# Exploring a nanobody's interface with a DUF1858 protein

The starting design is a 121-residue nanobody modelled against a DUF1858 domain-containing protein from a candidate bacterial phylum.

Target sequence: MEKISKDMHVEAVLTEYPGLTKVFIELGLPCLVCGQSYWGTIADLAEKHHVNVDTLIDKLNEELRKVNEKL

Starting nanobody: QVQLVESGGGLVQAGGSLRLSCAASGFTSNIYSMRWYRQAPGKEREWVAAIYSKGGNTYYADSVKGRFTISRDNAKNTVYLQMNSLKPEDTAVYYCNVLTIRSLKSPEQYWGQGTQVTVSA

Folding the sequences together gives this model.
Amino acid sequence: MEKISKDMHVEAVLTEYPGLTKVFIELGLPCLVCGQSYWGTIADLAEKHHVNVDTLIDKLNEELRKVNEKL
Amino acid sequence: QVQLVESGGGLVQAGGSLRLSCAASGFTSNIYSMRWYRQAPGKEREWVAAIYSKGGNTYYADSVKGRFTISRDNAKNTVYLQMNSLKPEDTAVYYCNVLTIRSLKSPEQYWGQGTQVTVSA
Repeated sequence: MEKISKDMHVEAVLTEYPGLTKVFIELGLPCLVCGQSYWGTIADLAEKHHVNVDTLIDKLNEELRKVNEKL
Repeated sequence: QVQLVESGGGLVQAGGSLRLSCAASGFTSNIYSMRWYRQAPGKEREWVAAIYSKGGNTYYADSVKGRFTISRDNAKNTVYLQMNSLKPEDTAVYYCNVLTIRSLKSPEQYWGQGTQVTVSA
């Protein structure tokens, strides 16, 4: 299973893994379906919004593992 | 070759309804998202609605929630935007957009030509 990395595009990740939108919503980060358009990488998003990118990546991958472990 | 064909735009009185269609072809993947955007004169293009192929989830901008419905017909690869309770503020060129994934680092976008929606007071 491919892990989420900071150079991945936000909207591509959400298209592949729609269940990850909850992470963006919980952290108050913009994404298209969160109600605020954003076009860029996870790293760019984290920097712009003063969120630690490693923390964001850890949360995304934790959520992804939960989905995979249920299978 | 991905192609997007839009239809359904026009002139309508406030309070009226229109149904936009976007027929998509040339996809090789079942994993994509389809979106509607709009651009009013003198304004930046803004997102309106999206539907994800995986899971079928739908999402809306706050300005259209409860009035617009995005849906798709998987057999025809067609996405619809049902627009009800239209307001003059909804006047814009509406664009269909498809995002496909070749790589999570390099999404591909495709745009339709746009269809004009004009809502008279």

Residues are numbered sequentially along each chain, without an antibody numbering scheme. All structures and effects are computed rather than measured, and come from comparing predicted interfaces.

The binder's I31, S33, Y52, K54, L99 and I101 gather around the target's helical E11–E16 stretch. Binder R35 forms a salt bridge with target E11, while binder W47 and Y59 cover target L32, V33 and G35. In CDR3, L104 and K105 follow the target's D7–H9 loop, and P107 and Q109 rest on target W39.

Every mutation is in the binder, and each mutant is built from and compared with the incumbent, the best design so far.

## 1. What does L104→V + P107→I do?

Predicted binding is greatly reduced, so the starting design stays. In that design, L104 lies against target M8, A12, V13 and E16 and shares a backbone hydrogen bond with H9, while P107 touches target H9, A12 and W39. Two β-branched side chains may distort this part of CDR3, but the mutant has no reliable pose to show which is responsible.

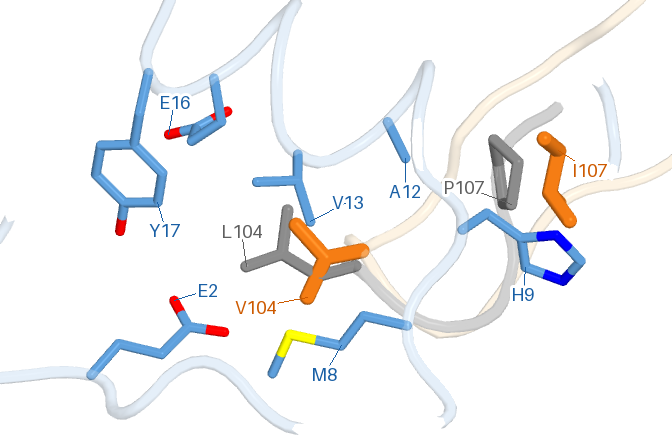
L104→V + P107→I near target M8, H9, A12 and V13, with old side chains gray, new ones orange and target residues blue. The close-ups each come from a single predicted structure, whose polar contacts are dashed; the description keeps to bonds found in a majority of the models.

## 2. How does I101→P + K105→R fare?

This mutant outperforms in silico and becomes the incumbent. Proline keeps isoleucine's contacts with target A12 and T15, though not E16. Arginine retains lysine's salt bridge to target D7 and packing on M8, adding a salt bridge to E2 and a hydrogen bond to S5. Its broad guanidinium group plausibly suits this acidic patch, although proline could also help by stiffening CDR3.

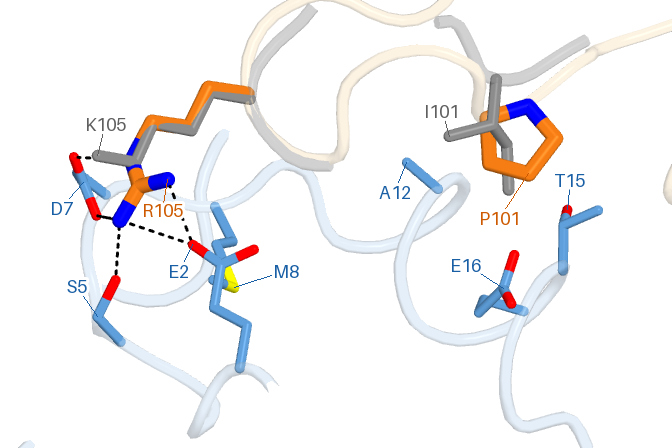
I101→P + K105→R with target E2, S5, D7, A12 and T15.

## 3. What follows from Y52→R?

Predicted binding is essentially unchanged, and tyrosine stays. In the incumbent, this CDR2 ring covers target L14, T15, P18 and V33 and hydrogen-bonds to E11. Arginine keeps only P18, and binder W47 loses target V33. The contacts do not explain why these losses cost so little.

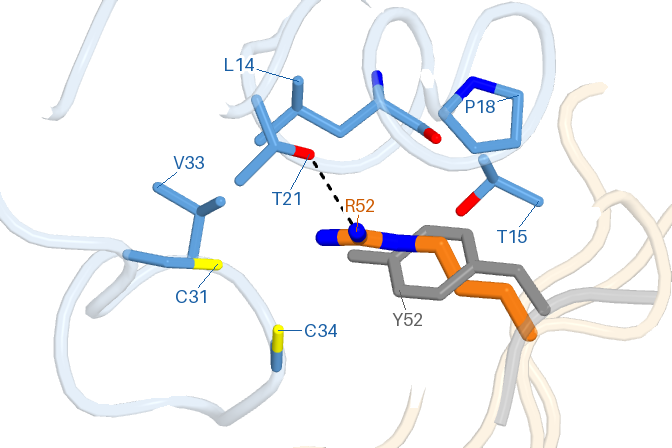
Y52→R with target L14, T15, P18 and V33.

## 4. How does Y52→I + Y59→K compare?

The calculation has no real preference, and neither mutation is kept. Isoleucine preserves part of tyrosine's footprint, target T15 and V33, while lysine still lies against V33, presumably through its hydrocarbon stem. Binder W47 again loses V33. This CDR2 surface appears to tolerate some non-aromatic replacements.

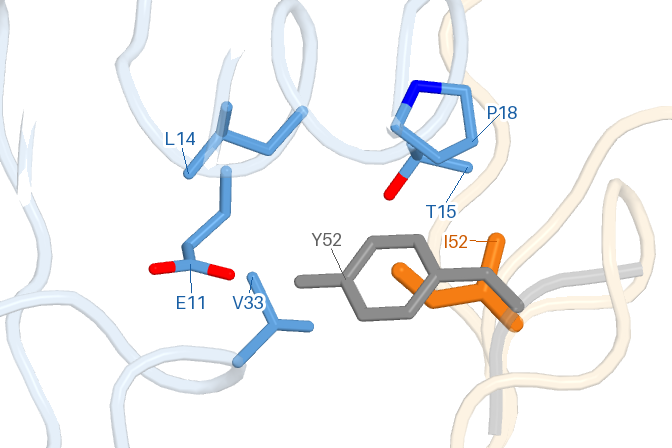
Y52→I with target E11, L14, T15, P18 and V33.

## 5. What is the effect of P107→L?

The mutant performs about as well in silico, so the incumbent stands. Leucine extends proline's contacts with target H9 and A12 to E11 and W39. Nearby, binder L104 trades target A12 for V13 and Y17, and binder L99 loses T15. The gains and losses may simply cancel.

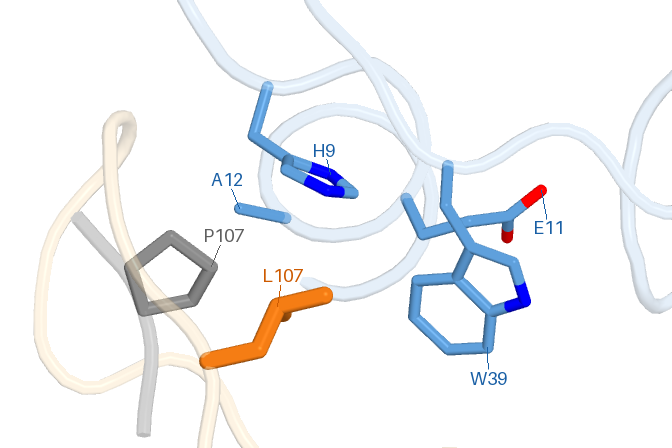
P107→L with target H9, E11, A12 and W39.

## 6. What about P107→A?

The calculation favors this mutant, which becomes the incumbent. Alanine only grazes target H9 and A12, where proline sat firmly, and binder L104 again shifts from A12 to V13 and Y17. Leucine produced that shift too, so it cannot be the whole explanation. A small side chain may let CDR3 settle without disturbing binder L99.

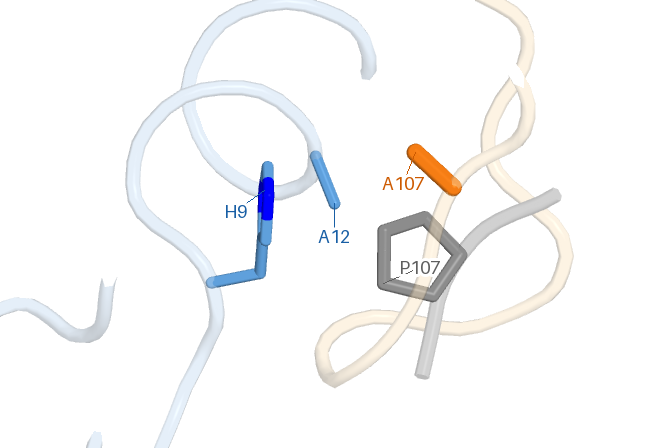
P107→A with target H9 and A12.

## 7. What does R35→L change?

Predicted binding holds level, and the mutation is set aside. This CDR1 position exchanges a salt bridge with target E11 for hydrophobic contact with target L32. Binder A50 gains target V33 and binder A107 gains A12 and W39, while P101 loses the contact it has with E16 in the incumbent. Nonpolar packing seems to compensate for the lost charge pair.

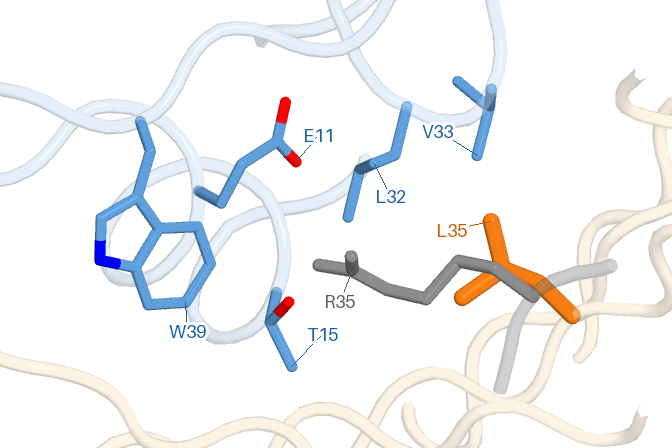
R35→L with target E11, L32 and V33.

## 8. How does the model treat Y52→W + L99→R?

It finds the mutant far less likely to bind, and the incumbent remains. Tryptophan keeps target T15 and reaches E11 but leaves L14 and P18. Arginine, replacing a leucine that lay on target E11 and T15, forms a salt bridge with E11, hydrogen-bonds to S37 and touches W39. Binder S33 switches its hydrogen bond from target T15 to E11, and contacts with target V33 and T21 disappear. The larger side chains may displace the binder, a cost that the new polar bonds apparently cannot repay.

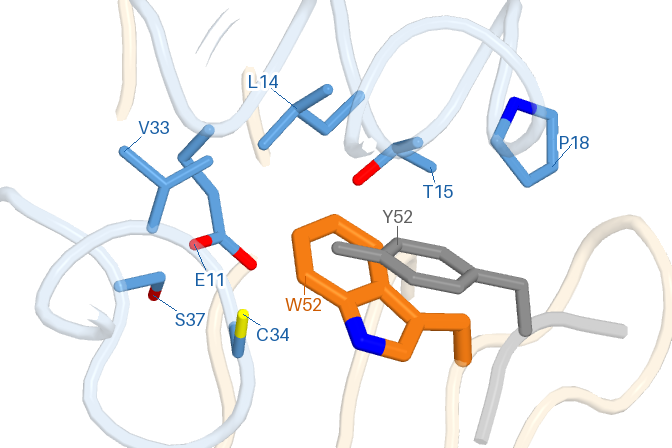
Y52→W with target E11, L14, T15 and P18.

## 9. What happens with S33→T?

Predicted binding stays about the same, so serine is retained. Threonine preserves this CDR1 position's hydrogen bond to target T15, though the accompanying packing lapses. Binder A50 picks up target V33 and binder A107 picks up W39. Keeping the hydroxyl probably makes the exchange easy to accommodate.

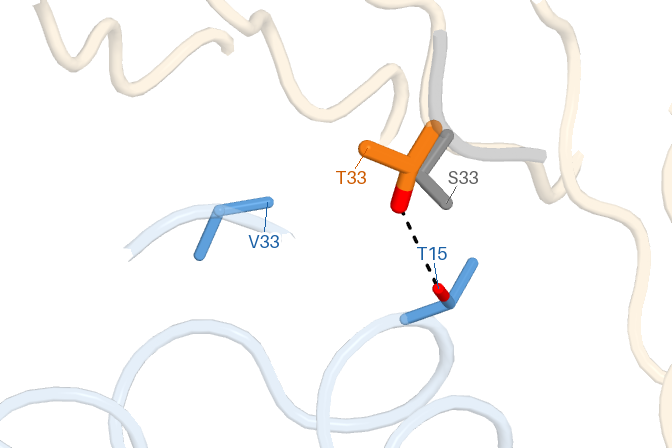
S33→T with target T15 and V33.

## 10. Where does Y32→L + Y52→L lead?

The result is a much poorer predicted binder with no dependable pose, and it is dropped. In the incumbent, binder Y32 only brushes target T15, whereas Y52 covers L14, T15 and P18. Since position 52 tolerated other replacements, Y32 may matter by supporting CDR1, but the pair cannot establish that.

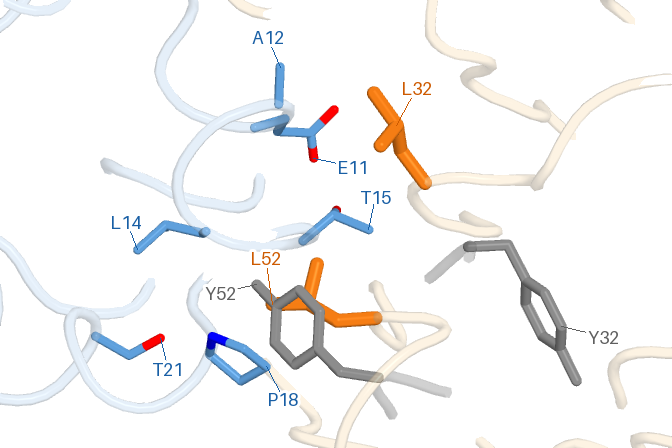
Y32→L + Y52→L near target L14, T15 and P18.

## 11. How does N30→S + S33→T perform?

It ties with the incumbent in silico and is not adopted. Neither asparagine nor serine at CDR1 position 30 makes lasting contact with the target, and threonine again holds the hydrogen bond to target T15. Binder W47 gains target C34 and A107 gains W39, while P101 loses E16, an apparently even trade.

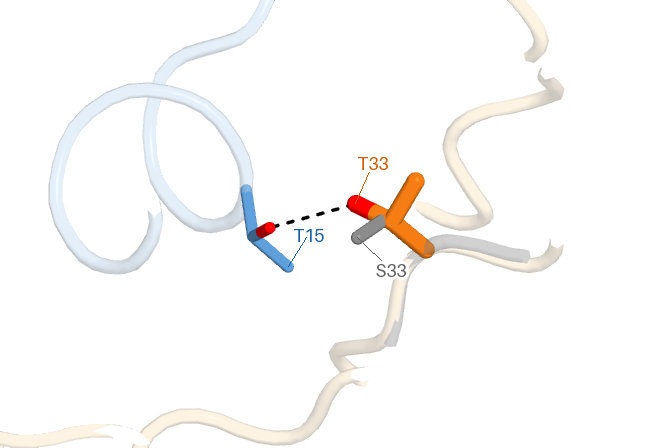
S33→T with target T15.

## 12. What comes of Y52→R + L99→Y?

The calculation strongly disfavors the pair, leaving the incumbent in place. Arginine only skims target T15, P18 and L32, and tyrosine at 99 keeps E11 but exchanges T15 for W39. Binder S33 loses its hydrogen bond to target T15, while W47 and K54 lose target V33 and P18. Y52→R alone was neutral on an earlier incumbent, so suspicion falls on the bulkier residue at 99, or on the combination.

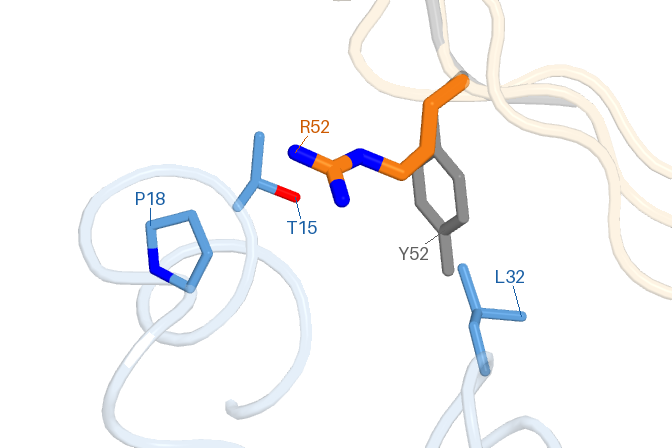
Y52→R with target T15, P18 and L32, the old binder laid onto the new pose.

## 13. What does A107→P + Q109→R bring?

This mutant underperforms in silico and is discarded. Proline presses on target H9, A12 and W39, and arginine touches W39 as glutamine did. Binder L104 slips back from target V13 to A12, while Y59 loses T21 and P101 loses E16. The decline fits the earlier preference for alanine over proline, although arginine may contribute.

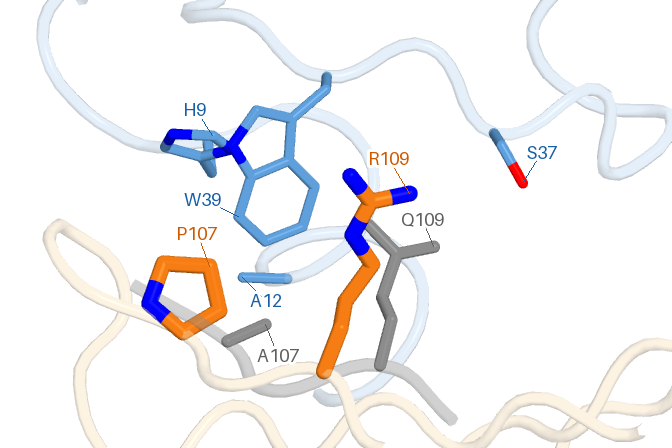
A107→P + Q109→R with target H9, A12 and W39.

## 14. What is the result of T100→V + R105→F?

Predicted binding falls sharply, and the incumbent is kept. Binder T100 has no consistent target contact, but R105 engages target E2, S5 and D7 through bonds that phenylalanine cannot make. Their loss is a likely cause, though the model offers no trustworthy pose and valine could alter CDR3's shape.

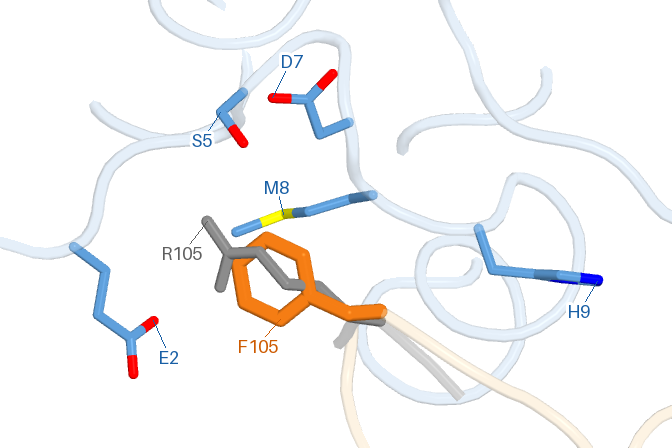
R105→F near target E2, S5, D7 and M8.

## 15. How does Y32→F + R105→M turn out?

By the model, this mutant is much less likely to bind, and it is rejected. Again no convincing pose emerges. Methionine is long like arginine but has no charge to pair with target E2 and D7. Phenylalanine removes only a hydroxyl from binder Y32, at the fringe of target T15. The lost charge seems the stronger suspect, but Y32 also changed in mutant 10.

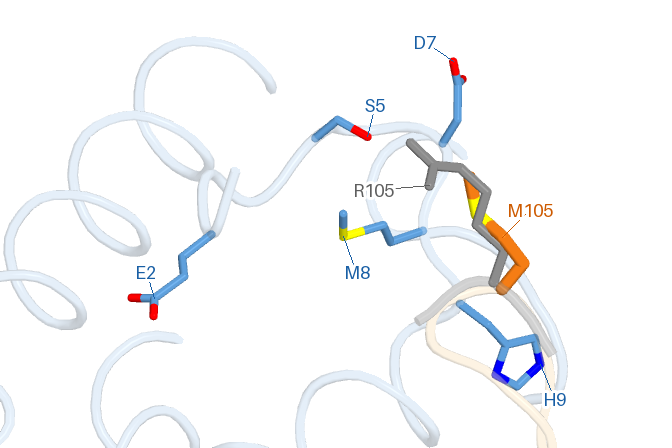
R105→M near target E2, S5, D7 and M8.

## 16. What does S33→T + R35→L do?

This is a better predicted binder, and both mutations are kept. Threonine maintains the hydrogen bond to target T15, while leucine gives up the E11 salt bridge to lie against target L32. Binder W47 gains target C34, A50 gains V33 and Y52 hydrogen-bonds to T21, although P101 loses E16. Each mutation was neutral alone, so these neighbors may cooperate to seat the binder on the target's hydrophobic L32–C34 patch.

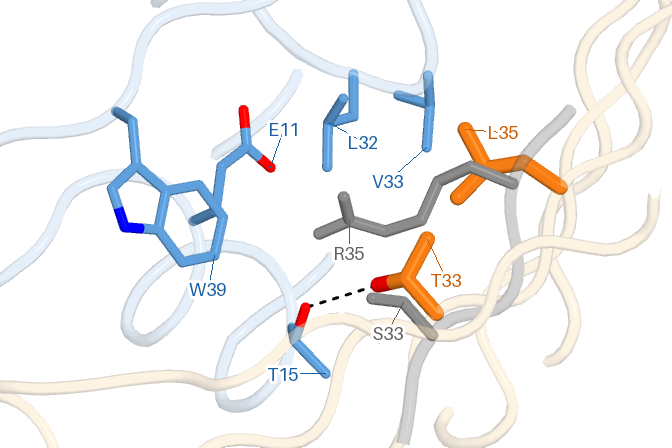
S33→T + R35→L with target E11, T15, L32 and V33.

## The final design and what the target wants

The best design overall carries S33→T + R35→L + I101→P + K105→R + P107→A. It is a far better predicted binder than the start, with moderate confidence in the modelled interface.

Final nanobody: QVQLVESGGGLVQAGGSLRLSCAASGFTSNIYTMLWYRQAPGKEREWVAAIYSKGGNTYYADSVKGRFTISRDNAKNTVYLQMNSLKPEDTAVYYCNVLTPRSLRSAEQYWGQGTQVTVSA

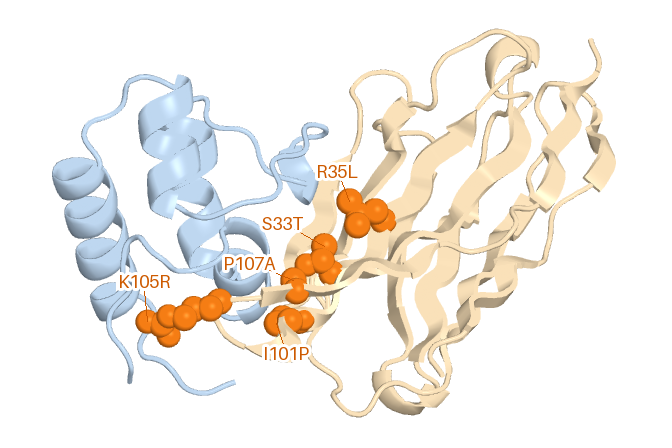
The whole final complex, with the target pale blue, the binder pale orange and side chains that differ from the start as orange spheres.

Along the target's N-terminal loop, the predictions favor a positively charged residue at binder position 105, with arginine reaching target E2, S5 and D7. Beside it, L104 fits against target M8, V13 and Y17 and bonds to H9 through the backbone. Alanine is the preferred residue tried at 107, where extra contact brings no predicted gain.

Over the central helix, the favored design offers target T15 a small hydroxyl side chain at 33, with P101 alongside, L99 against E11 and K54 paired with E16. The target's L32–C34 patch takes nonpolar packing from binder L35, W47, A50 and Y59, with L35 helping only in the company of T33. Binder Y52 spans both surfaces but tolerates some substitution.

The predictions argue against uncharged hydrophobic residues at 105, larger residues at 99, replacing binder Y32, and β-branched residues at 104 and 107 together. Each warning comes from double mutants, so no single mutation is shown to be the cause.